# Single-residue swaps in a nanobody against a DUF3572 protein

The target is a DUF3572 domain-containing protein from Erythrobacteraceae.

Target sequence: MGDKYSYEKAFTIPQPPDSRFEDNSLSAQTLALAAIGWLVGDAERAERYMAMTGLDPDALRNGLADDAVLASILEFLTNYEPDLIKAAEALATTPEEIVAAHQELAQ

Starting nanobody, numbered sequentially along the chain: EVQLVESGGGLVQPGGSLRLSCAASGFTFSDYYMSWVRQAPGKGLEWIGRILRIGIAQYNPSLKSLVTISRDNSKNTLYLQMNSLRAEDTATYYCARDTNDYGGPVGSIDGLDYWGQGTTVTVSS

The predicted pose of the binder on its target:
């Protein structure tokens, strides 16, 4: 019953590359990466995300350069508005910006 | 007891605009995401978009420039504004209650549990 989550140890959020030239897609990608960091901090939330997407921790870690994987994280948040609101607060952004980032990455 | 009733359909000229309404009753409207879906004659269902409880909408990418979804929780009413209508927008338009499926992709109709009867929009000269 009291299993501790281990996603934080198995999962390291890469720092976005220094891109002095192209910042627009990095903004949505950066937001999605920050959202992953917030998401894995709660074991139940992380487990629901993994179960719903079929990704295991290795597949998630290996897919962080893939816009479809990044979009799925933001999509998960838009599917449950209480988490969307909490994530926006924790990331110092708005639900509207999270929705817009999802739409940008899901193209 | 859950009821969704669409209205505002009819004949409209190409290039025209139309606003559809969906009156909801039998449930706490403000607790639910709501979706619009359409079906052109002889075609399958096409998800148009959904709106969150706080009034932010998500759209089918192929339609997002043509439509705006809004809601008025005080009136239990969902709206679809359509602009620059074309013949291919001829369809029956449905509103549906969204169960907020945490695992389903945005745009899936699998999470839509109650549907209205539909209102028909015909775009023709």

All structures and effects on binding described here are a prediction model's presumably reasonable guesses, and none has been measured.

## Tyr102Asp

The first mutant puts aspartate in place of Tyr102, a residue in the binder's CDR3 that rests against target Tyr80. The swap is disfavored by the calculation, and the starting design remains the parent. Asp102 finds no lasting partner, and binder Tyr33 loses its hydrogen bond to the backbone of target Glu81, although binder Gln58 gains contact with target Val99. The missing aromatic packing is the likely cost.

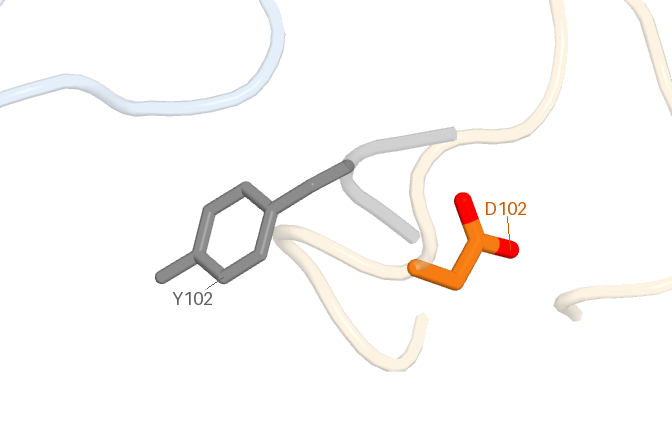
Tyr102Asp is shown with the old binder laid onto the new pose, the old side chain gray and the new one orange, and no target residue (blue in other close-ups) near enough to draw. The close-ups each come from a single predicted structure, whose polar contacts are dashed; the description keeps to bonds found in a majority of the models.

## Arg53Lys

Arg53 in CDR2, here changed to lysine, meets target Glu81 through a salt bridge, packing and a backbone hydrogen bond. The mutant is predicted to bind more tightly and becomes the parent. Lys53 keeps the packing and the backbone bond but drops the salt bridge. That bridge therefore seems dispensable, though the contacts do not explain the gain.

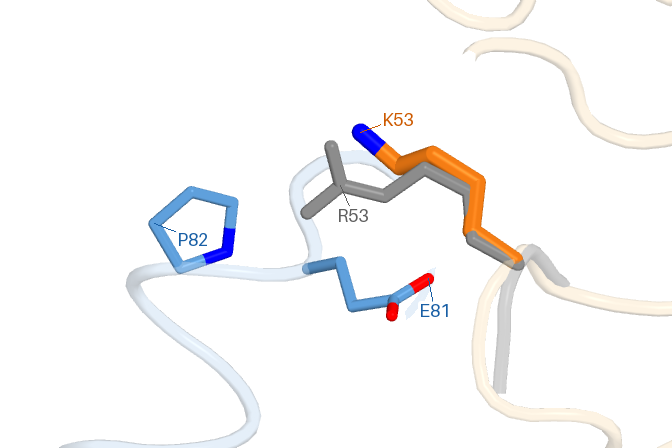
Arg53Lys is shown with target Glu81 and Pro82.

## Arg50His

Histidine replaces Arg50 of CDR2, which hydrogen-bonds to the side chains of target Thr78 and Asn79 and to the Thr78 backbone. The predicted effect is strongly negative. The calculation cannot place this mutant on the target with confidence. Histidine probably lacks the reach and the spread of hydrogen-bond donors that arginine offers this helical site.

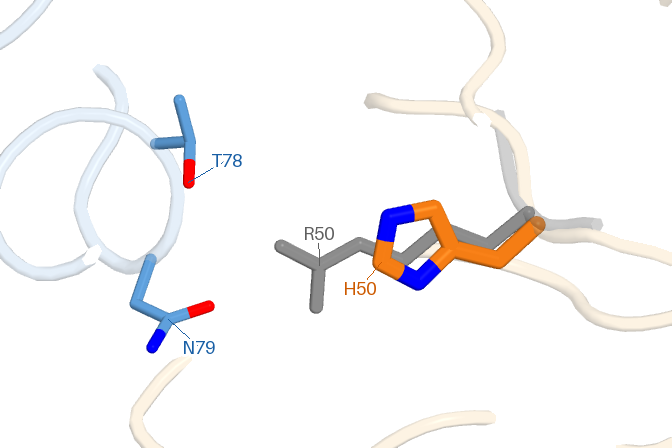
Arg50His appears beside target Thr78 and Asn79.

## Leu52Tyr

Leu52 in CDR2 only grazes target Thr78, Glu81 and Leu84, and this swap enlarges it to tyrosine. The modelled interaction gets much weaker. Tyr52 packs against those residues and target Val99 and bonds to the Thr78 backbone, while binder Ile54 reaches target Ile85 and binder Gly103 bonds to target Asn79. However, binder Tyr33 and Arg50 each give up a hydrogen bond to Thr78, and binder Ile56 leaves Val99. The ring seems to win its contacts by displacing more valuable ones.

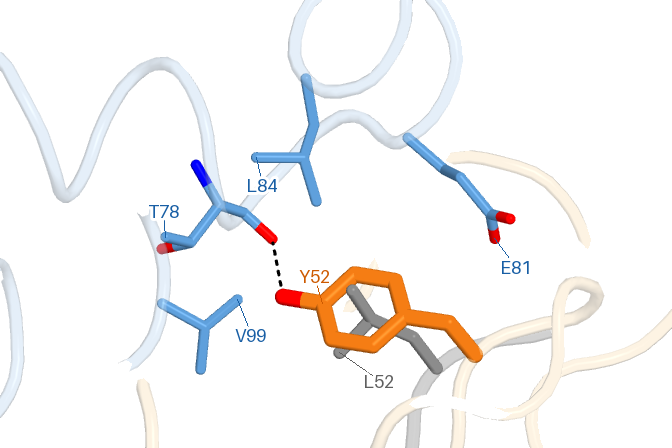
Leu52Tyr is drawn among target Thr78, Glu81, Leu84 and Val99.

## Arg50Ile

Binder Arg50, the hydrogen-bonding partner of target Thr78 and Asn79, becomes isoleucine. This mutant is predicted to bind far more weakly than the parent, and no reliable binding geometry emerges. An isoleucine side chain cannot form hydrogen bonds, so, as with histidine, loss of arginine's polar network is the probable cause.

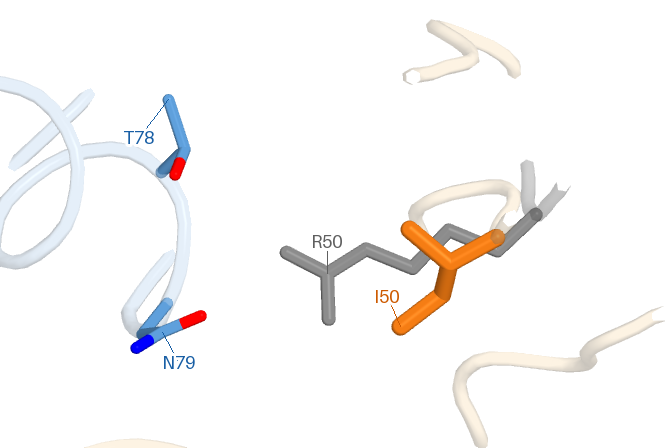
Arg50Ile is shown with target Thr78 and Asn79.

## Tyr33Met

In the parent, Tyr33 of CDR1 hydrogen-bonds to the backbone of target Thr78. Swapping it for methionine is expected to hurt considerably. Met33 holds no stable contact, and a new backbone bond between binder Gly103 and target Asn79 does not compensate. The missing hydroxyl, the missing ring or both could be responsible.

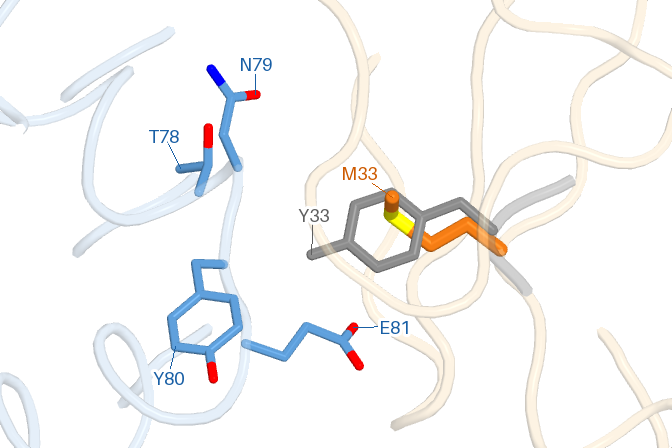
Tyr33Met appears with target Thr78, Asn79, Tyr80 and Glu81.

## Tyr33Phe

Phenylalanine keeps the ring of binder Tyr33 and removes the hydroxyl that bonds to the backbone of target Thr78. The calculation strongly disfavors the swap. Phe33 lies against target Glu81 but makes no hydrogen bond. Because the residues differ only by the hydroxyl, this mutant suggests that ring packing alone is insufficient here.

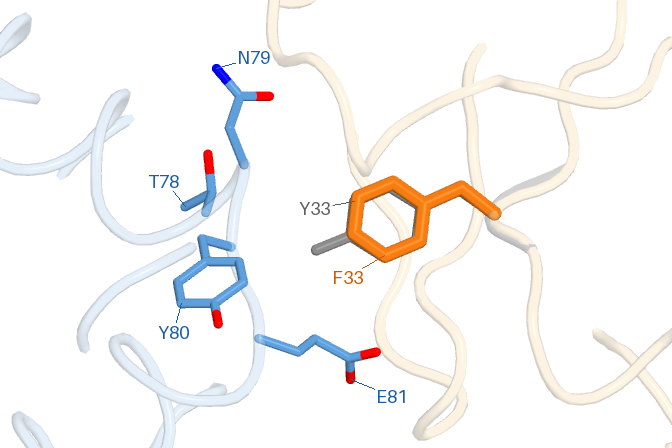
Tyr33Phe is drawn beside target Thr78, Asn79, Tyr80 and Glu81.

## Gly104Ala

Gly104 in CDR3, which makes only glancing contact with target Asn79, gains a methyl group as alanine. Predicted binding is essentially unchanged, and the parent keeps glycine. Ala104 hydrogen-bonds to Asn79 through its backbone. Such a bond needs no particular side chain, which may explain why either small residue serves.

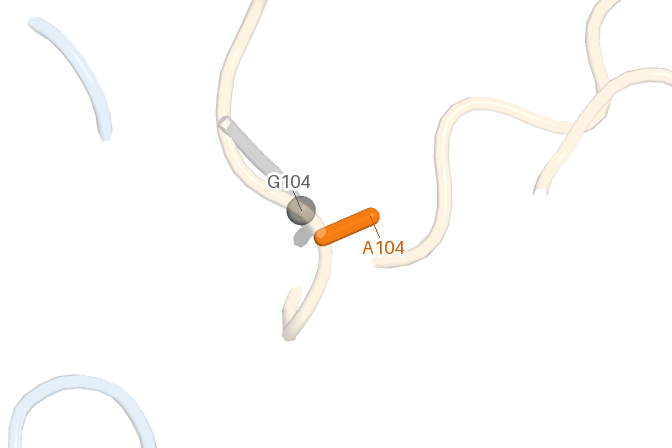
Gly104Ala is shown with no target residue near enough to draw.

## Ile56Asp

Aspartate replaces Ile56 of CDR2, which sits against Pro95, Glu96 and Val99 on a target helix. The modelled interaction weakens sharply, and the binder's placement becomes uncertain. The swap exchanges hydrophobic surface for a carboxylate, which would probably be costly to bury beside proline and valine and be repelled by Glu96.

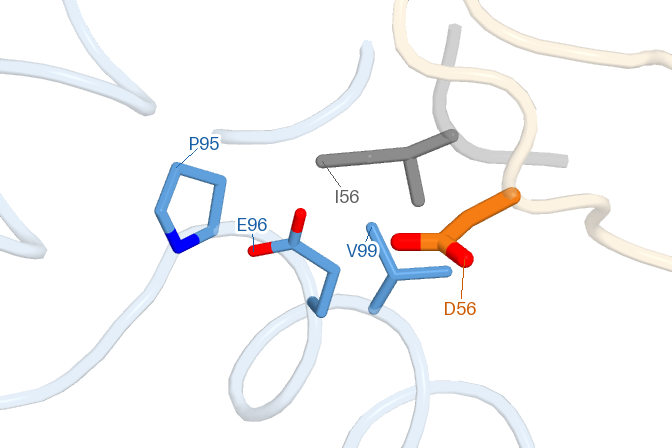
Ile56Asp appears with target Pro95, Glu96 and Val99.

## Ile54Ser

Ile54 in CDR2 touches target Glu81 and Pro95 and bonds to Glu81 through its backbone. With serine in its place, the predicted effect is about neutral, and the swap is not carried forward. Ser54 retains the backbone bond and adds a side-chain bond to Glu81. The isoleucine's packing disappears, as do the packing of binder Lys53 on Glu81 and the backbone bond from binder Tyr59 to target Gln103. Gain and losses may roughly cancel.

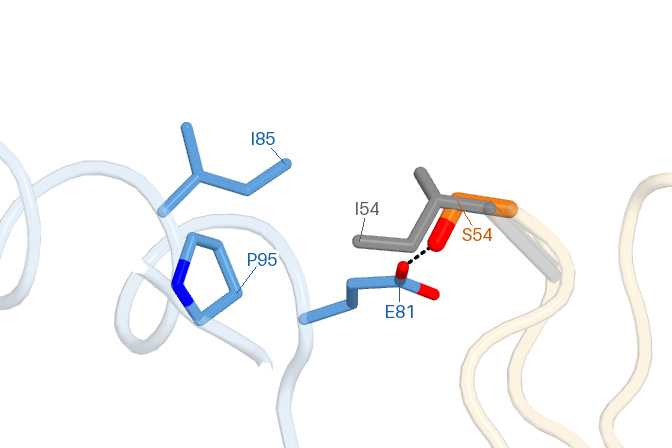
Ile54Ser is shown with target Glu81, Ile85 and Pro95.

## Tyr33Gln

Glutamine puts a flexible amide where binder Tyr33 bonds to the backbone of target Thr78. The mutant is predicted to bind more weakly. Gln33 bonds to target Glu81 instead, and binder Arg50 loses its bond to the Thr78 side chain. The new polar contact may make up part of the loss, but apparently cannot replace the hold on Thr78.

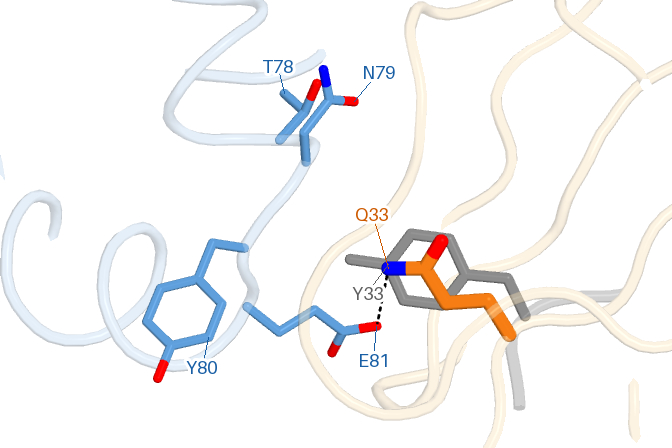
Tyr33Gln appears beside target Thr78, Asn79, Tyr80 and Glu81.

## Tyr33His

This mutant exchanges binder Tyr33, with its bond to the target Thr78 backbone, for histidine, which is both aromatic and polar. The swap is expected to hurt greatly, and the calculation settles on no trustworthy arrangement of the complex. The smaller ring presumably cannot carry a donor as far as the tyrosine hydroxyl reaches.

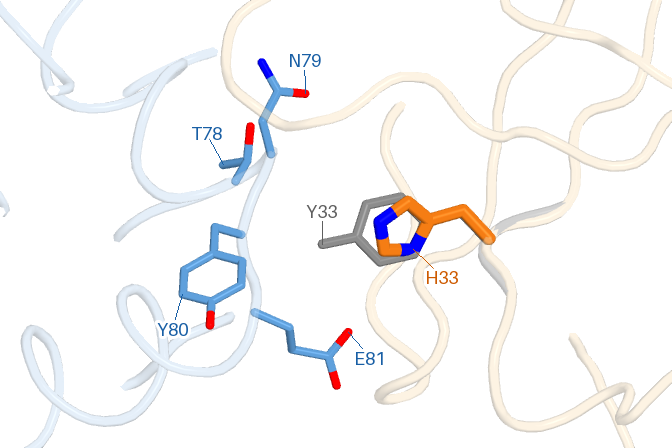
Tyr33His is laid onto the earlier design's pose, with target Thr78, Asn79, Tyr80 and Glu81.

## Asn100Asp

Asn100 in CDR3 hydrogen-bonds to the backbone of target Asn79, and aspartate keeps its shape while adding a negative charge. The modelled interaction gets much stronger, making this mutant the new parent. Asp100 itself has no persistent contact with the target. Instead, binder Tyr102 now packs against and hydrogen-bonds to target Arg48, and the backbones of binder Gly103 and target Asn79 bond to each other. The benefit seems indirect, perhaps arising because CDR3 settles into a better-fitting conformation.

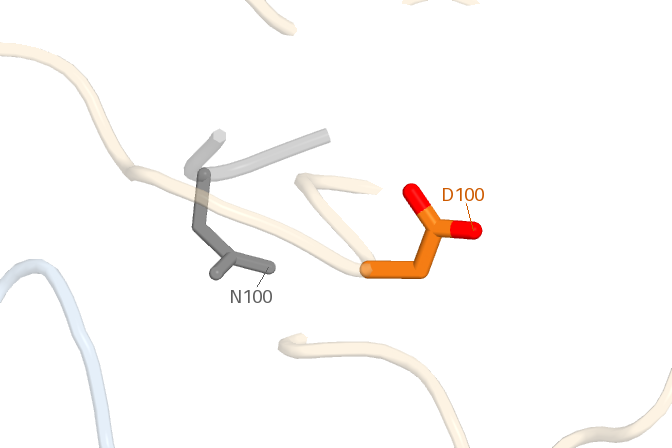
Asn100Asp is shown with the old binder laid onto the new pose and no target residue close enough to draw.

## Asp101Gly

Glycine replaces the neighbouring CDR3 residue, Asp101, which only brushes target Asn79 and Tyr80. The predicted effect is negative. Gly101 makes no lasting contact, and binder Tyr102 loses both its packing and its hydrogen bond with target Arg48. Asp101 may help position the loop, a role that flexible glycine would fill poorly.

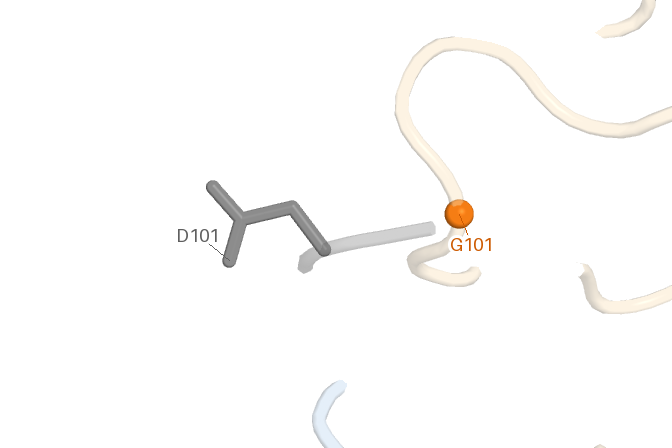
Asp101Gly is shown with the old binder overlaid on the new pose and no target residue within drawing range.

## Tyr102Gly

Binder Tyr102 now lies against target Arg48 and Tyr80 and hydrogen-bonds to Arg48. Reducing it to glycine is heavily disfavored by the calculation. Gly102 forms a backbone bond with target Asn79, but binder Gly103 loses its own, and binder Tyr33 loses its bond to the target Glu81 backbone. As with aspartate here, removal of the ring is the likely problem, possibly compounded by a looser loop.

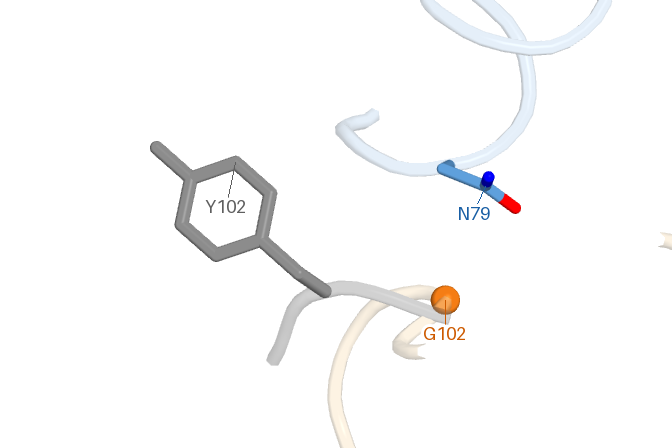
Tyr102Gly appears beside target Asn79, with the old binder laid onto the new pose.

## Leu52His

Binder Leu52, in light contact with target Thr78, Glu81 and Leu84, becomes histidine. The mutant is predicted to bind much more weakly. Its position on the target is too uncertain for contacts to be read. Taken with the tyrosine swap, this suggests that the space suits leucine better than a rigid ring bearing polar groups.

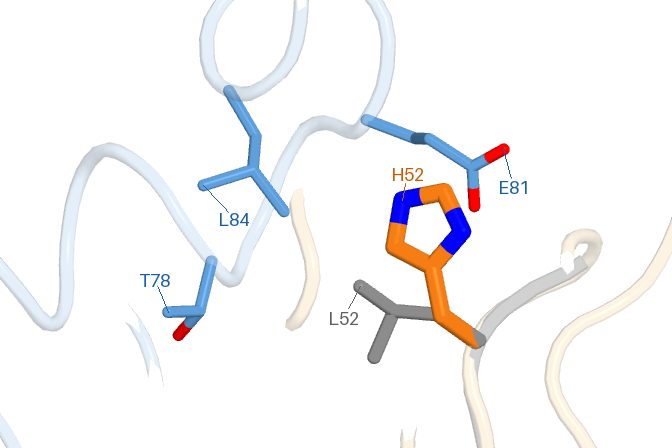
Leu52His is laid onto the earlier design's pose, with target Thr78, Glu81 and Leu84.

## Tyr33Ser

In the current parent, binder Tyr33 bonds to the backbones of target Thr78 and Glu81 and also rests on Glu81. Serine offers a hydroxyl on a much shorter side chain. The modelled interaction becomes far weaker, with no dependable docking arrangement. A hydroxyl seems useful here only when a ring holds it out to the target backbone.

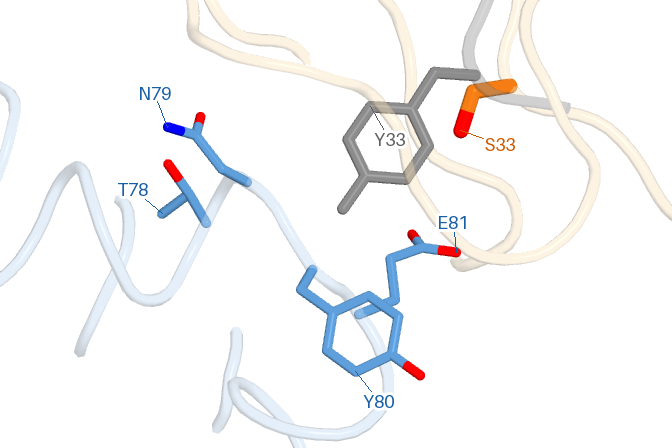
Tyr33Ser is drawn with target Thr78, Asn79, Tyr80 and Glu81.

## Val106Pro

Proline replaces Val106 of CDR3, which contacts target Glu75 and His102 and bonds to Glu75 through its backbone. The swap is expected to hurt substantially. Pro106 still touches Glu75, but the hydrogen bond and the His102 contact are gone. Proline has no backbone NH to donate, which probably accounts for much of the loss.

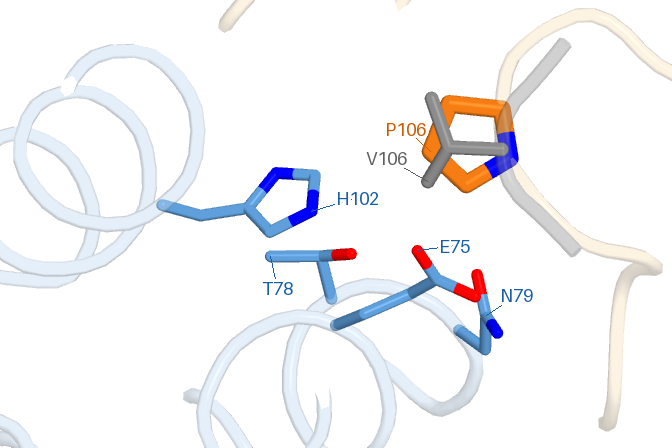
Val106Pro is shown with target Glu75, Thr78, Asn79 and His102.

## The resulting design

The best design overall is Arg53Lys + Asn100Asp. Its interface is modelled with confidence, and it is predicted to bind much more tightly than the starting nanobody.

Final sequence: EVQLVESGGGLVQPGGSLRLSCAASGFTFSDYYMSWVRQAPGKGLEWIGRILKIGIAQYNPSLKSLVTISRDNSKNTLYLQMNSLRAEDTATYYCARDTDDYGGPVGSIDGLDYWGQGTTVTVSS

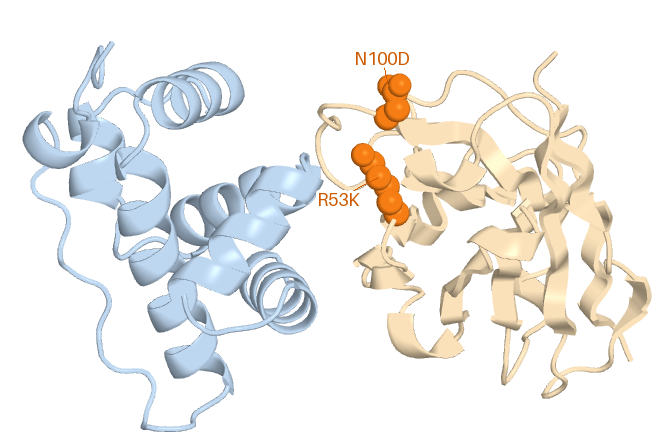
The whole final complex shows the target in pale blue and the binder in pale orange, with the side chains of Arg53Lys + Asn100Asp as orange spheres.

## What the predictions favor

The predictions favor a binder that grips the target from Thr78 to Glu81 with well-placed hydrogen bonds. On the binder, this calls for tyrosine at 33 and arginine at 50, where every replacement tried is disfavored. Binder positions 53 and 54 bond to target Glu81 through their backbones and allow more freedom, with lysine preferred to arginine at 53 and serine about equal to isoleucine at 54.

Around this polar centre, the calculation prefers hydrophobic Ile56 against target Pro95 and Val99, aromatic Tyr102 against target Arg48 and Tyr80, and Val106 with its backbone NH available to target Glu75. Aspartates at binder positions 100 and 101 appear to support CDR3 despite little direct contact, and position 104 accepts glycine or alanine in the parent tested.

The binder changes to avoid, according to the predictions, are a tyrosine or histidine ring in place of Leu52, a negative charge at 56, glycine at 101, loss of the ring at 102 and proline at 106. Added contacts are not expected to help when they cost the binder its hydrogen bonds to target Thr78.